Scientist: The target is the Fe-S cluster assembly iron-binding protein IscA from Actinoplanes: MFAVSDDAAQAIRRFAALPDAPPGANLRIAPSPTRGFLRLSLAAKPHPGDRVHQAGDNLEVFVAEGAAGLLDGKTLHARMDDDGEVRFQLDPLRQ

The starting design is a 68-residue minibinder: MIYLFEAEEEDDGRRIRLTFALDVERDAEGRLVAKDVLRSRVRVENPNGAPVYIFEAAIPGEPIPEQQ

Predicted structure:
């Protein structure tokens, strides 16, 4: 079980609403080929074996089989860096 | 400590270049783990279609590769 913060949900919705995003796109989270990282992307539908995680009203996140354990106990946040670029960050749940 | 991390990956015939500035520490085994992501950039080198939105997030407590 993981959480999606309001700042991450807002960022996801903004990217999914862009005219060049896949139609009906949702965030997908999978293990990255780079060790120690998760890869986030926009996908029109889940891949075989994905779980569909409800992150709030009208926000679904597809979670690849290998990512679920890595997300457990985490909260997904989004931050804006000095360049105006959005970055996603995982924090441990501690509330 | 600030660690500049770069990686290059291939995905469906596309080259994906990752650049991170991370605040890191070492775990009890001496392995690098990310505490925070200070800056990130993802570049896709095969732009023959619609834009691709790819991001990467460091997993707290998971070791990351050390670079020379």
């Amino acid at each position: 079980m993981f959480a999606v913060s309001d700042d991450a949900a807002q960022a996801i919705r903004r990217f999914a609403a862009l005219p060049d995003a896949p139609p009906g796109a949702n965030l997908r989270i999978a293990p990255s080929p780079t060790r120690g990282f998760l890869r986030l992307s926009l996908a029109a539908k889940p891949h075989p074996g994905d779980r569909v995680h409800q992150a709030g009203d009208n926000l679904e996140v597809f979670v690849a089989e290998g990512a679920a354990g890595l997300l457990d106990g985490k909260t997904l946040h989004a931050r804006m860096d000095d360049d105006g670029e959005v970055r996603f960050q995982l924090d441990p749940l501690r509330q | 400590m600030i660690y500049l991390f770069e990686a290059e990956e291939e995905d469906d015939g596309r080259r994906i270049r990752l650049t991170f500035a991370l605040d890191v520490e070492r775990d009890a085994e001496g392995r690098l783990v990310a505490k925070d992501v200070l800056r990130s950039r993802v570049r896709v080198e095969n732009p023959n279609g619609a834009p691709v939105y790819i991001f990467e997030a460091a997993i707290p407590g998971e070791p990351i590769p050390e670079q020379q």

Where do they meet?

Colleague: The binder's fourth strand pairs with the target's strand at Leu38 and Leu40, and the following loop reaches target Gly36. Binder side chains cover target Phe15 and Phe37, with salt bridges nearby. All structures and outcomes here come from computation, with no affinity measured. Each mutant is compared with the parent, the best design so far.

Scientist: What does p.Ala57Lys do on that fourth strand?

Colleague: Predicted binding is far weaker. Ala57 makes a backbone hydrogen bond with target Leu38, whereas the mutant has no reliable docked arrangement. A long, charged side chain probably fits poorly where the strands meet.

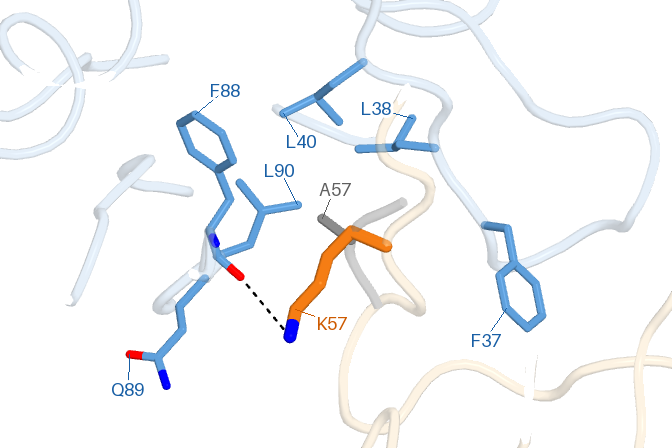
Substitution p.Ala57Lys near target Leu38, Leu40 and Phe88, with the old side chain gray, the new one orange and target residues blue. Throughout, dashed lines are the polar contacts of just the one model drawn; the description keeps to bonds found in a majority of the models.

Scientist: And p.Arg39Lys, on the third strand?

Colleague: The modelled interaction is about the same. The salt bridge moves from target Asp82 to Asp83, so either positive side chain seems to suit this acidic loop.

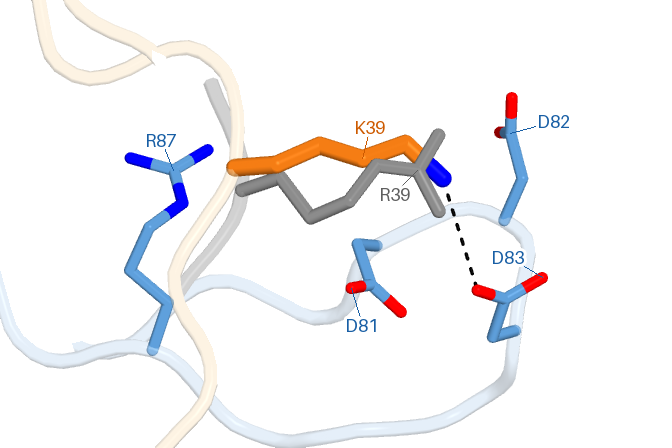
Substitution p.Arg39Lys near target Asp81, Asp82 and Asp83.

Scientist: What about p.Pro65Asp, in the binder's last loop?

Colleague: Predicted binding hardly changes. Both residues rest against target Arg35, and the added negative charge forms no salt bridge with it.

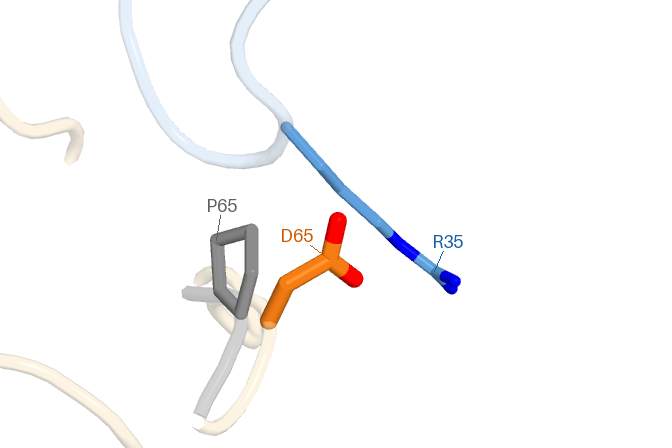
Substitution p.Pro65Asp beside target Arg35.

Scientist: How does p.Leu18Val fare on the second strand?

Colleague: It leaves predicted binding much as it was. The binder's leucine only grazes target Thr34, so little is lost when valine falls short. Binder Pro65 picks up contact with that threonine.

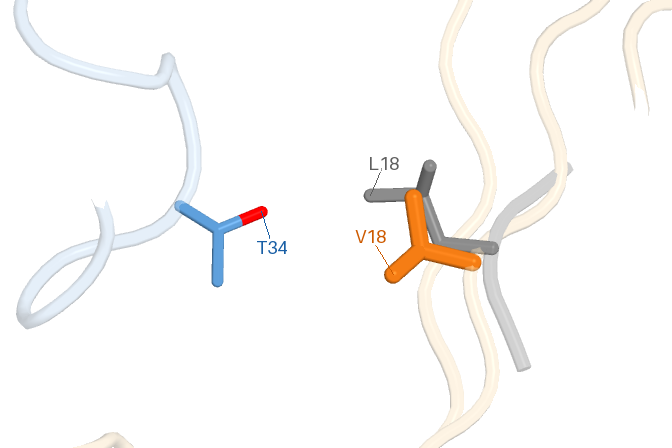
Substitution p.Leu18Val near target Thr34.

Scientist: Back on the fourth strand, what follows from p.Tyr53Pro?

Colleague: The modelled interaction holds roughly steady. Tyrosine lies against target Phe15, Leu18 and Leu42 and hydrogen-bonds to Asp20. Proline keeps only Phe15 and Leu18, while binder Val52 takes over at Leu42, which may compensate.

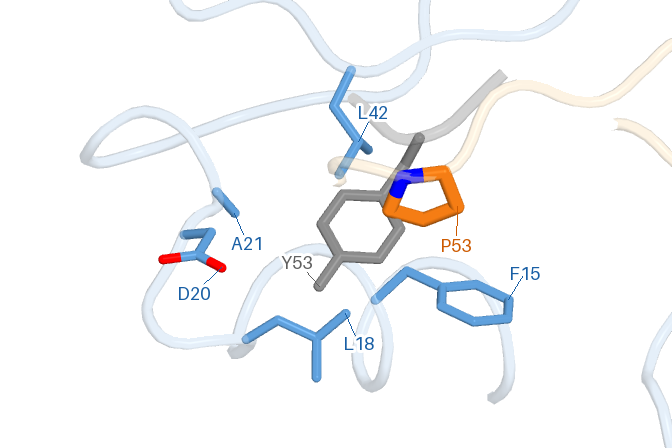
Substitution p.Tyr53Pro among target Phe15, Leu18, Asp20 and Leu42.

Scientist: And p.Tyr53Phe at the same position?

Colleague: Again, predicted binding is similar. Without the hydroxyl, the bond to target Asp20 goes, but the ring still covers Phe15, Leu18 and Leu42 and adds Ala21. Both substitutions suggest that nonpolar contact is enough here.

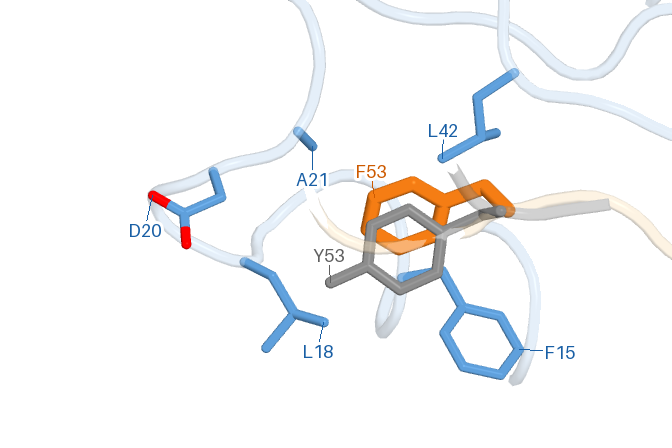
Substitution p.Tyr53Phe among target Phe15, Leu18, Ala21 and Leu42.

Scientist: What happens with p.Ala57Arg?

Colleague: The modelled interaction gets much weaker. As with lysine, no convincing complex emerges to replace alanine's pairing with target Leu38. Bulk and charge beside the target's hydrophobic Leu40, Phe88 and Leu90 are plausible causes.

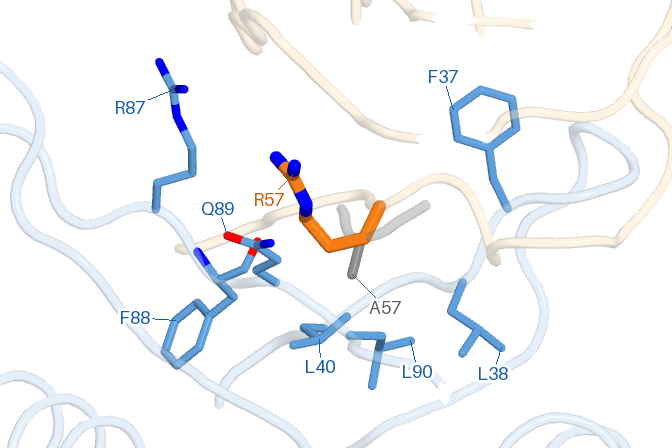
Substitution p.Ala57Arg near target Leu38, Leu40, Phe88 and Leu90.

Scientist: One residue along, what about p.Ala58Pro?

Colleague: Predicted binding is stronger, and this mutant becomes the parent. Both residues touch target Phe37, and binder Phe55 actually loses its packing against target Leu40, so the contacts don't explain the gain. Proline may hold the strand's end in a suitable shape.

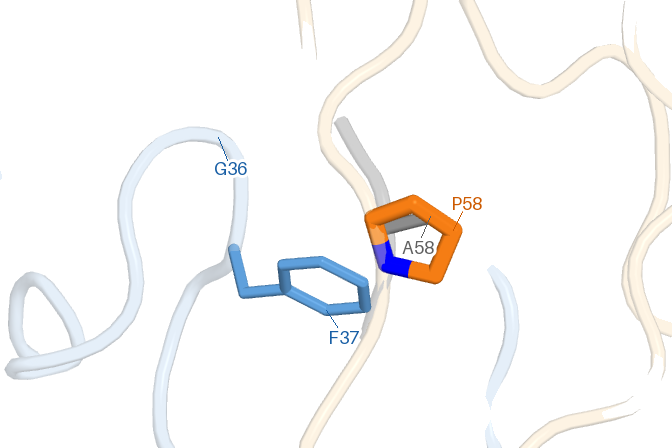
Substitution p.Ala58Pro beside target Gly36 and Phe37.

Scientist: How does p.Arg39Lys behave with Pro58 in place?

Colleague: There is no real change in predicted binding. In this parent the arginine merely brushes target Asp81 and Arg87. Lysine forms a salt bridge with Asp83, but an exposed ion pair may be worth little.

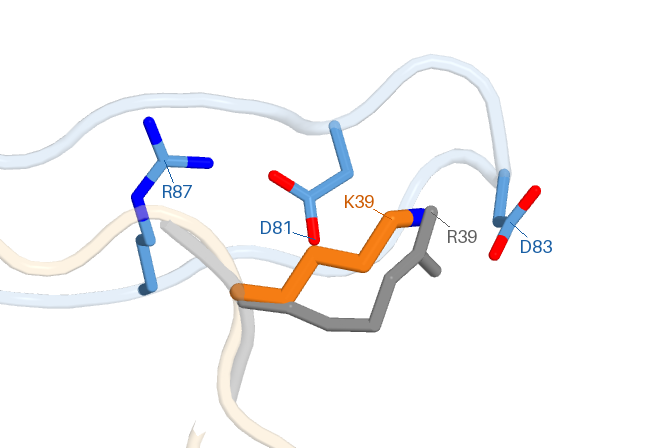
Substitution p.Arg39Lys near target Asp81, Asp83 and Arg87.

Scientist: What about p.Ile64Lys, in the last loop?

Colleague: Predicted binding is far weaker. Ile64 nestles against target Gly36 and Phe37, while the lysine mutant cannot be placed on the target with confidence. That patch probably needs nonpolar cover, and neighbouring target Arg35 may repel a positive charge.

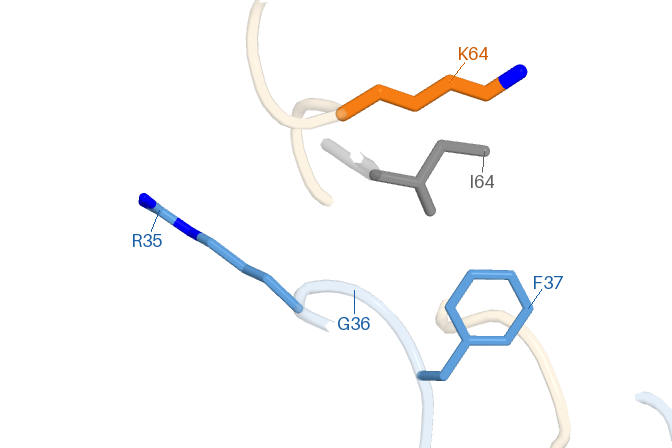
Substitution p.Ile64Lys near target Arg35, Gly36 and Phe37.

Scientist: On the fourth strand, what does p.Glu56Asp do?

Colleague: The modelled interaction stays about level. The shorter acid keeps glutamate's hydrogen bond to target Ser32 and salt bridge with target Arg39. Some polar contacts from binder Glu9 and Asp11 disappear, while binder Val37 gains a backbone hydrogen bond to target Gln89.

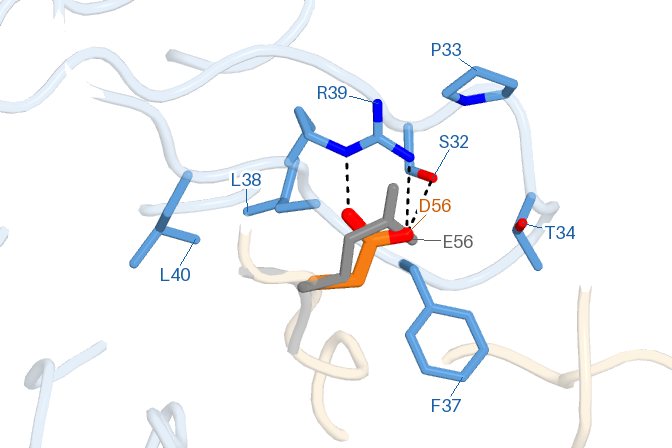
Substitution p.Glu56Asp near target Ser32, Phe37 and Arg39.

Scientist: And p.Glu56Tyr?

Colleague: The modelled interaction gets stronger, making this the parent, with Pro58 retained. Tyrosine gives up the salt bridge but lies against target Ser32 and Arg39 and hydrogen-bonds to that arginine. A broad ring with a polar tip may cover this surface better than either acid. Binder Glu9 also gains a hydrogen bond to the backbone of target Thr34.

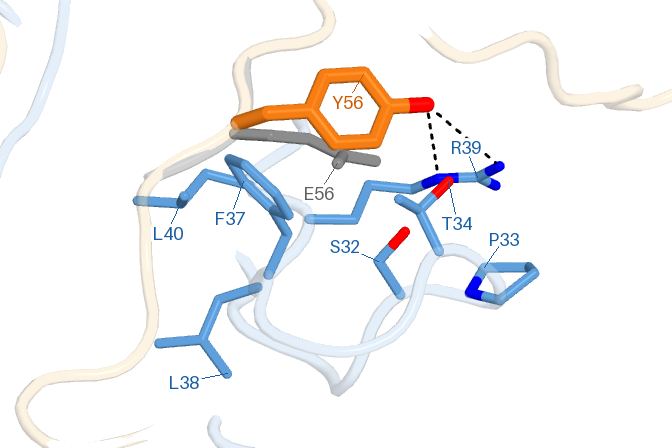
Substitution p.Glu56Tyr near target Ser32, Thr34 and Arg39.

Scientist: What comes of p.Ala57Val?

Colleague: Predicted binding is weaker. Valine keeps the backbone bond to target Leu38 and adds contact with Leu40, Phe88, Gln89 and Leu90, though binder Arg43 loses its salt bridge with target Glu85. Since lysine, arginine and uncharged valine all fare worse than alanine, I infer that space is tight and the added contacts reflect crowding.

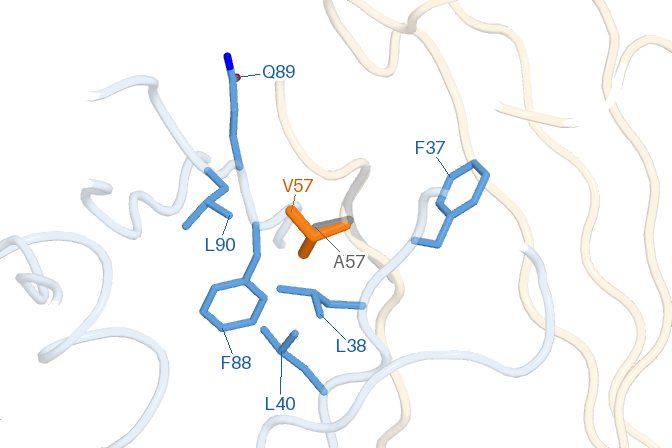
Substitution p.Ala57Val near target Leu38, Leu40, Phe88 and Leu90.

Scientist: How about p.Phe20Leu, on the second strand?

Colleague: It makes little difference to predicted binding. Leucine touches target Phe37 as phenylalanine does, suggesting that this contact needs a hydrophobic group but no aromatic ring.

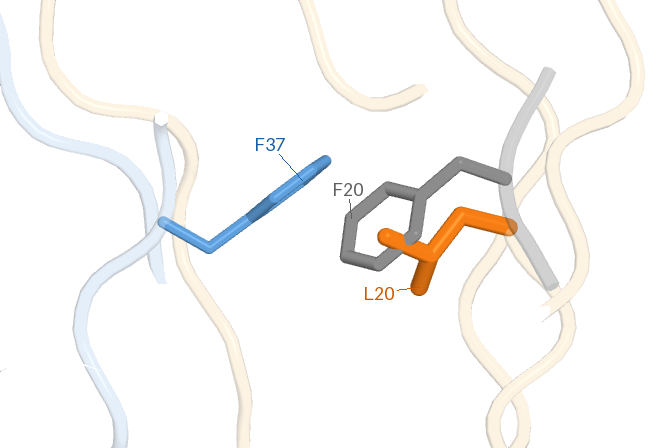
Substitution p.Phe20Leu beside target Phe37.

Scientist: And p.Glu10Leu, on the first strand?

Colleague: The modelled interaction is essentially unchanged. Glutamate scarcely reaches target Arg39 and leucine finds no lasting partner, so this position seems peripheral.

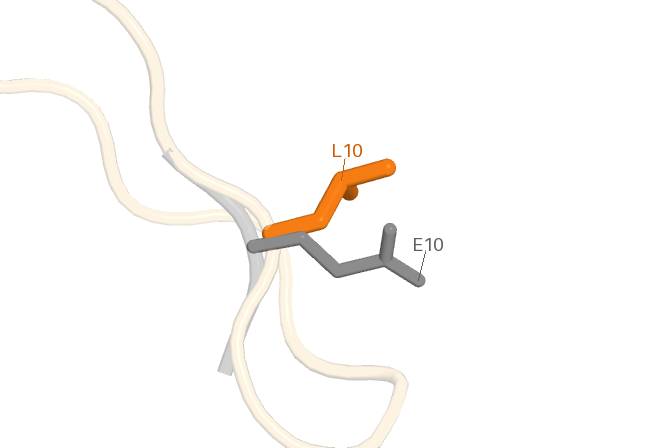
Substitution p.Glu10Leu, with no target residue close enough to draw.

Scientist: What does p.Val37Gln do on the third strand?

Colleague: The modelled interaction gets weaker. Valine sits against target Arg87 and Gln89, with a backbone hydrogen bond to Arg87. Glutamine keeps that bond and adds others to Gln89 and Phe88, but loses the packing, and binder Arg39 loses its salt bridge with target Asp82. The new bonds may not repay the cost of taking a polar group out of water.

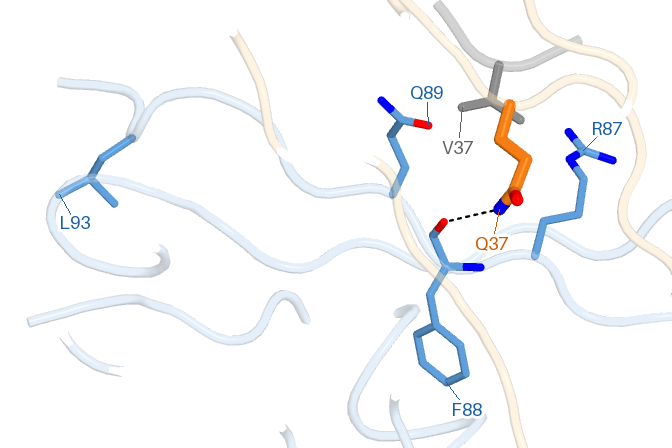
Substitution p.Val37Gln near target Arg87, Phe88 and Gln89.

Scientist: And p.Glu9Lys, on the first strand?

Colleague: Predicted binding is weaker. Glu9 hydrogen-bonds to target Ser32 and Thr34, touches Pro33 and forms a salt bridge with target Arg39. Lysine barely reaches Thr34, and binder Tyr56 loses its hydrogen bond to that arginine. Reversing the charge apparently dismantles a polar network.

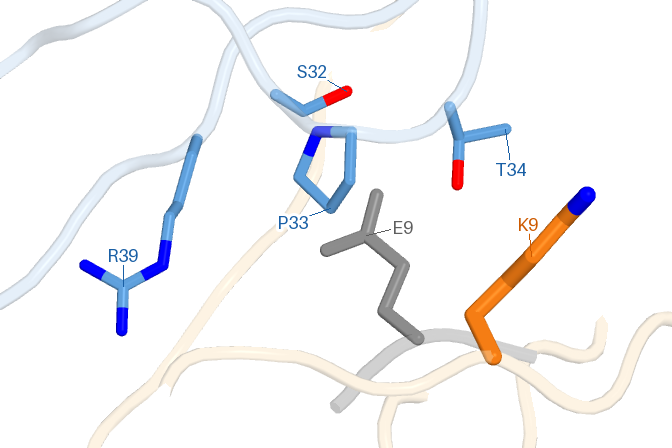
Substitution p.Glu9Lys near target Ser32, Pro33, Thr34 and Arg39.

Scientist: Which design is best overall?

Colleague: The one carrying p.Ala58Pro and p.Glu56Tyr. Its interface is confidently modelled, and predicted binding is far stronger than at the start. Its sequence is: MIYLFEAEEEDDGRRIRLTFALDVERDAEGRLVAKDVLRSRVRVENPNGAPVYIFYAPIPGEPIPEQQ

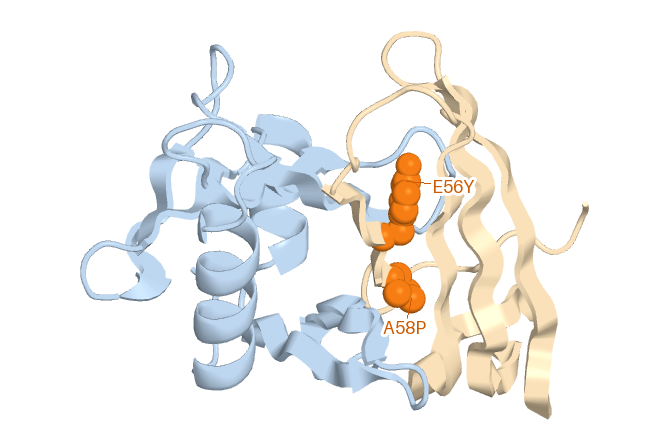
The whole final complex, with the target pale blue, the binder pale orange and side chains that differ from the start as orange spheres.

Scientist: So what does this target want from a binder?

Colleague: The predictions favor a closely paired strand, with the backbones of binder Phe55, Ala57 and Ile59 bonded to target Leu40, Leu38 and Gly36. Along it, they prefer tyrosine at 56 against target Arg39, small alanine at 57 and proline at 58.

They also favor nonpolar cover. Binder Phe5, Phe20, Pro58, Ile59 and Ile64 surround target Phe37, while Tyr53 and Phe55 cover target Phe15. Binder position 20 accepts leucine, and 53 accepts phenylalanine or proline. Binder Val37 suits the surface at target Arg87 and Gln89, and acidic Glu9 suits target Ser32, Thr34 and Arg39. Basic residues on the third strand face target Asp81, Asp82, Asp83 and Glu85, with arginine or lysine serving at 39.

The predictions argue against enlarging binder position 57, placing lysine at 9 or 64, and trading the packing of Val37 for glutamine's hydrogen bonds. More contacts alone do not mean stronger predicted binding.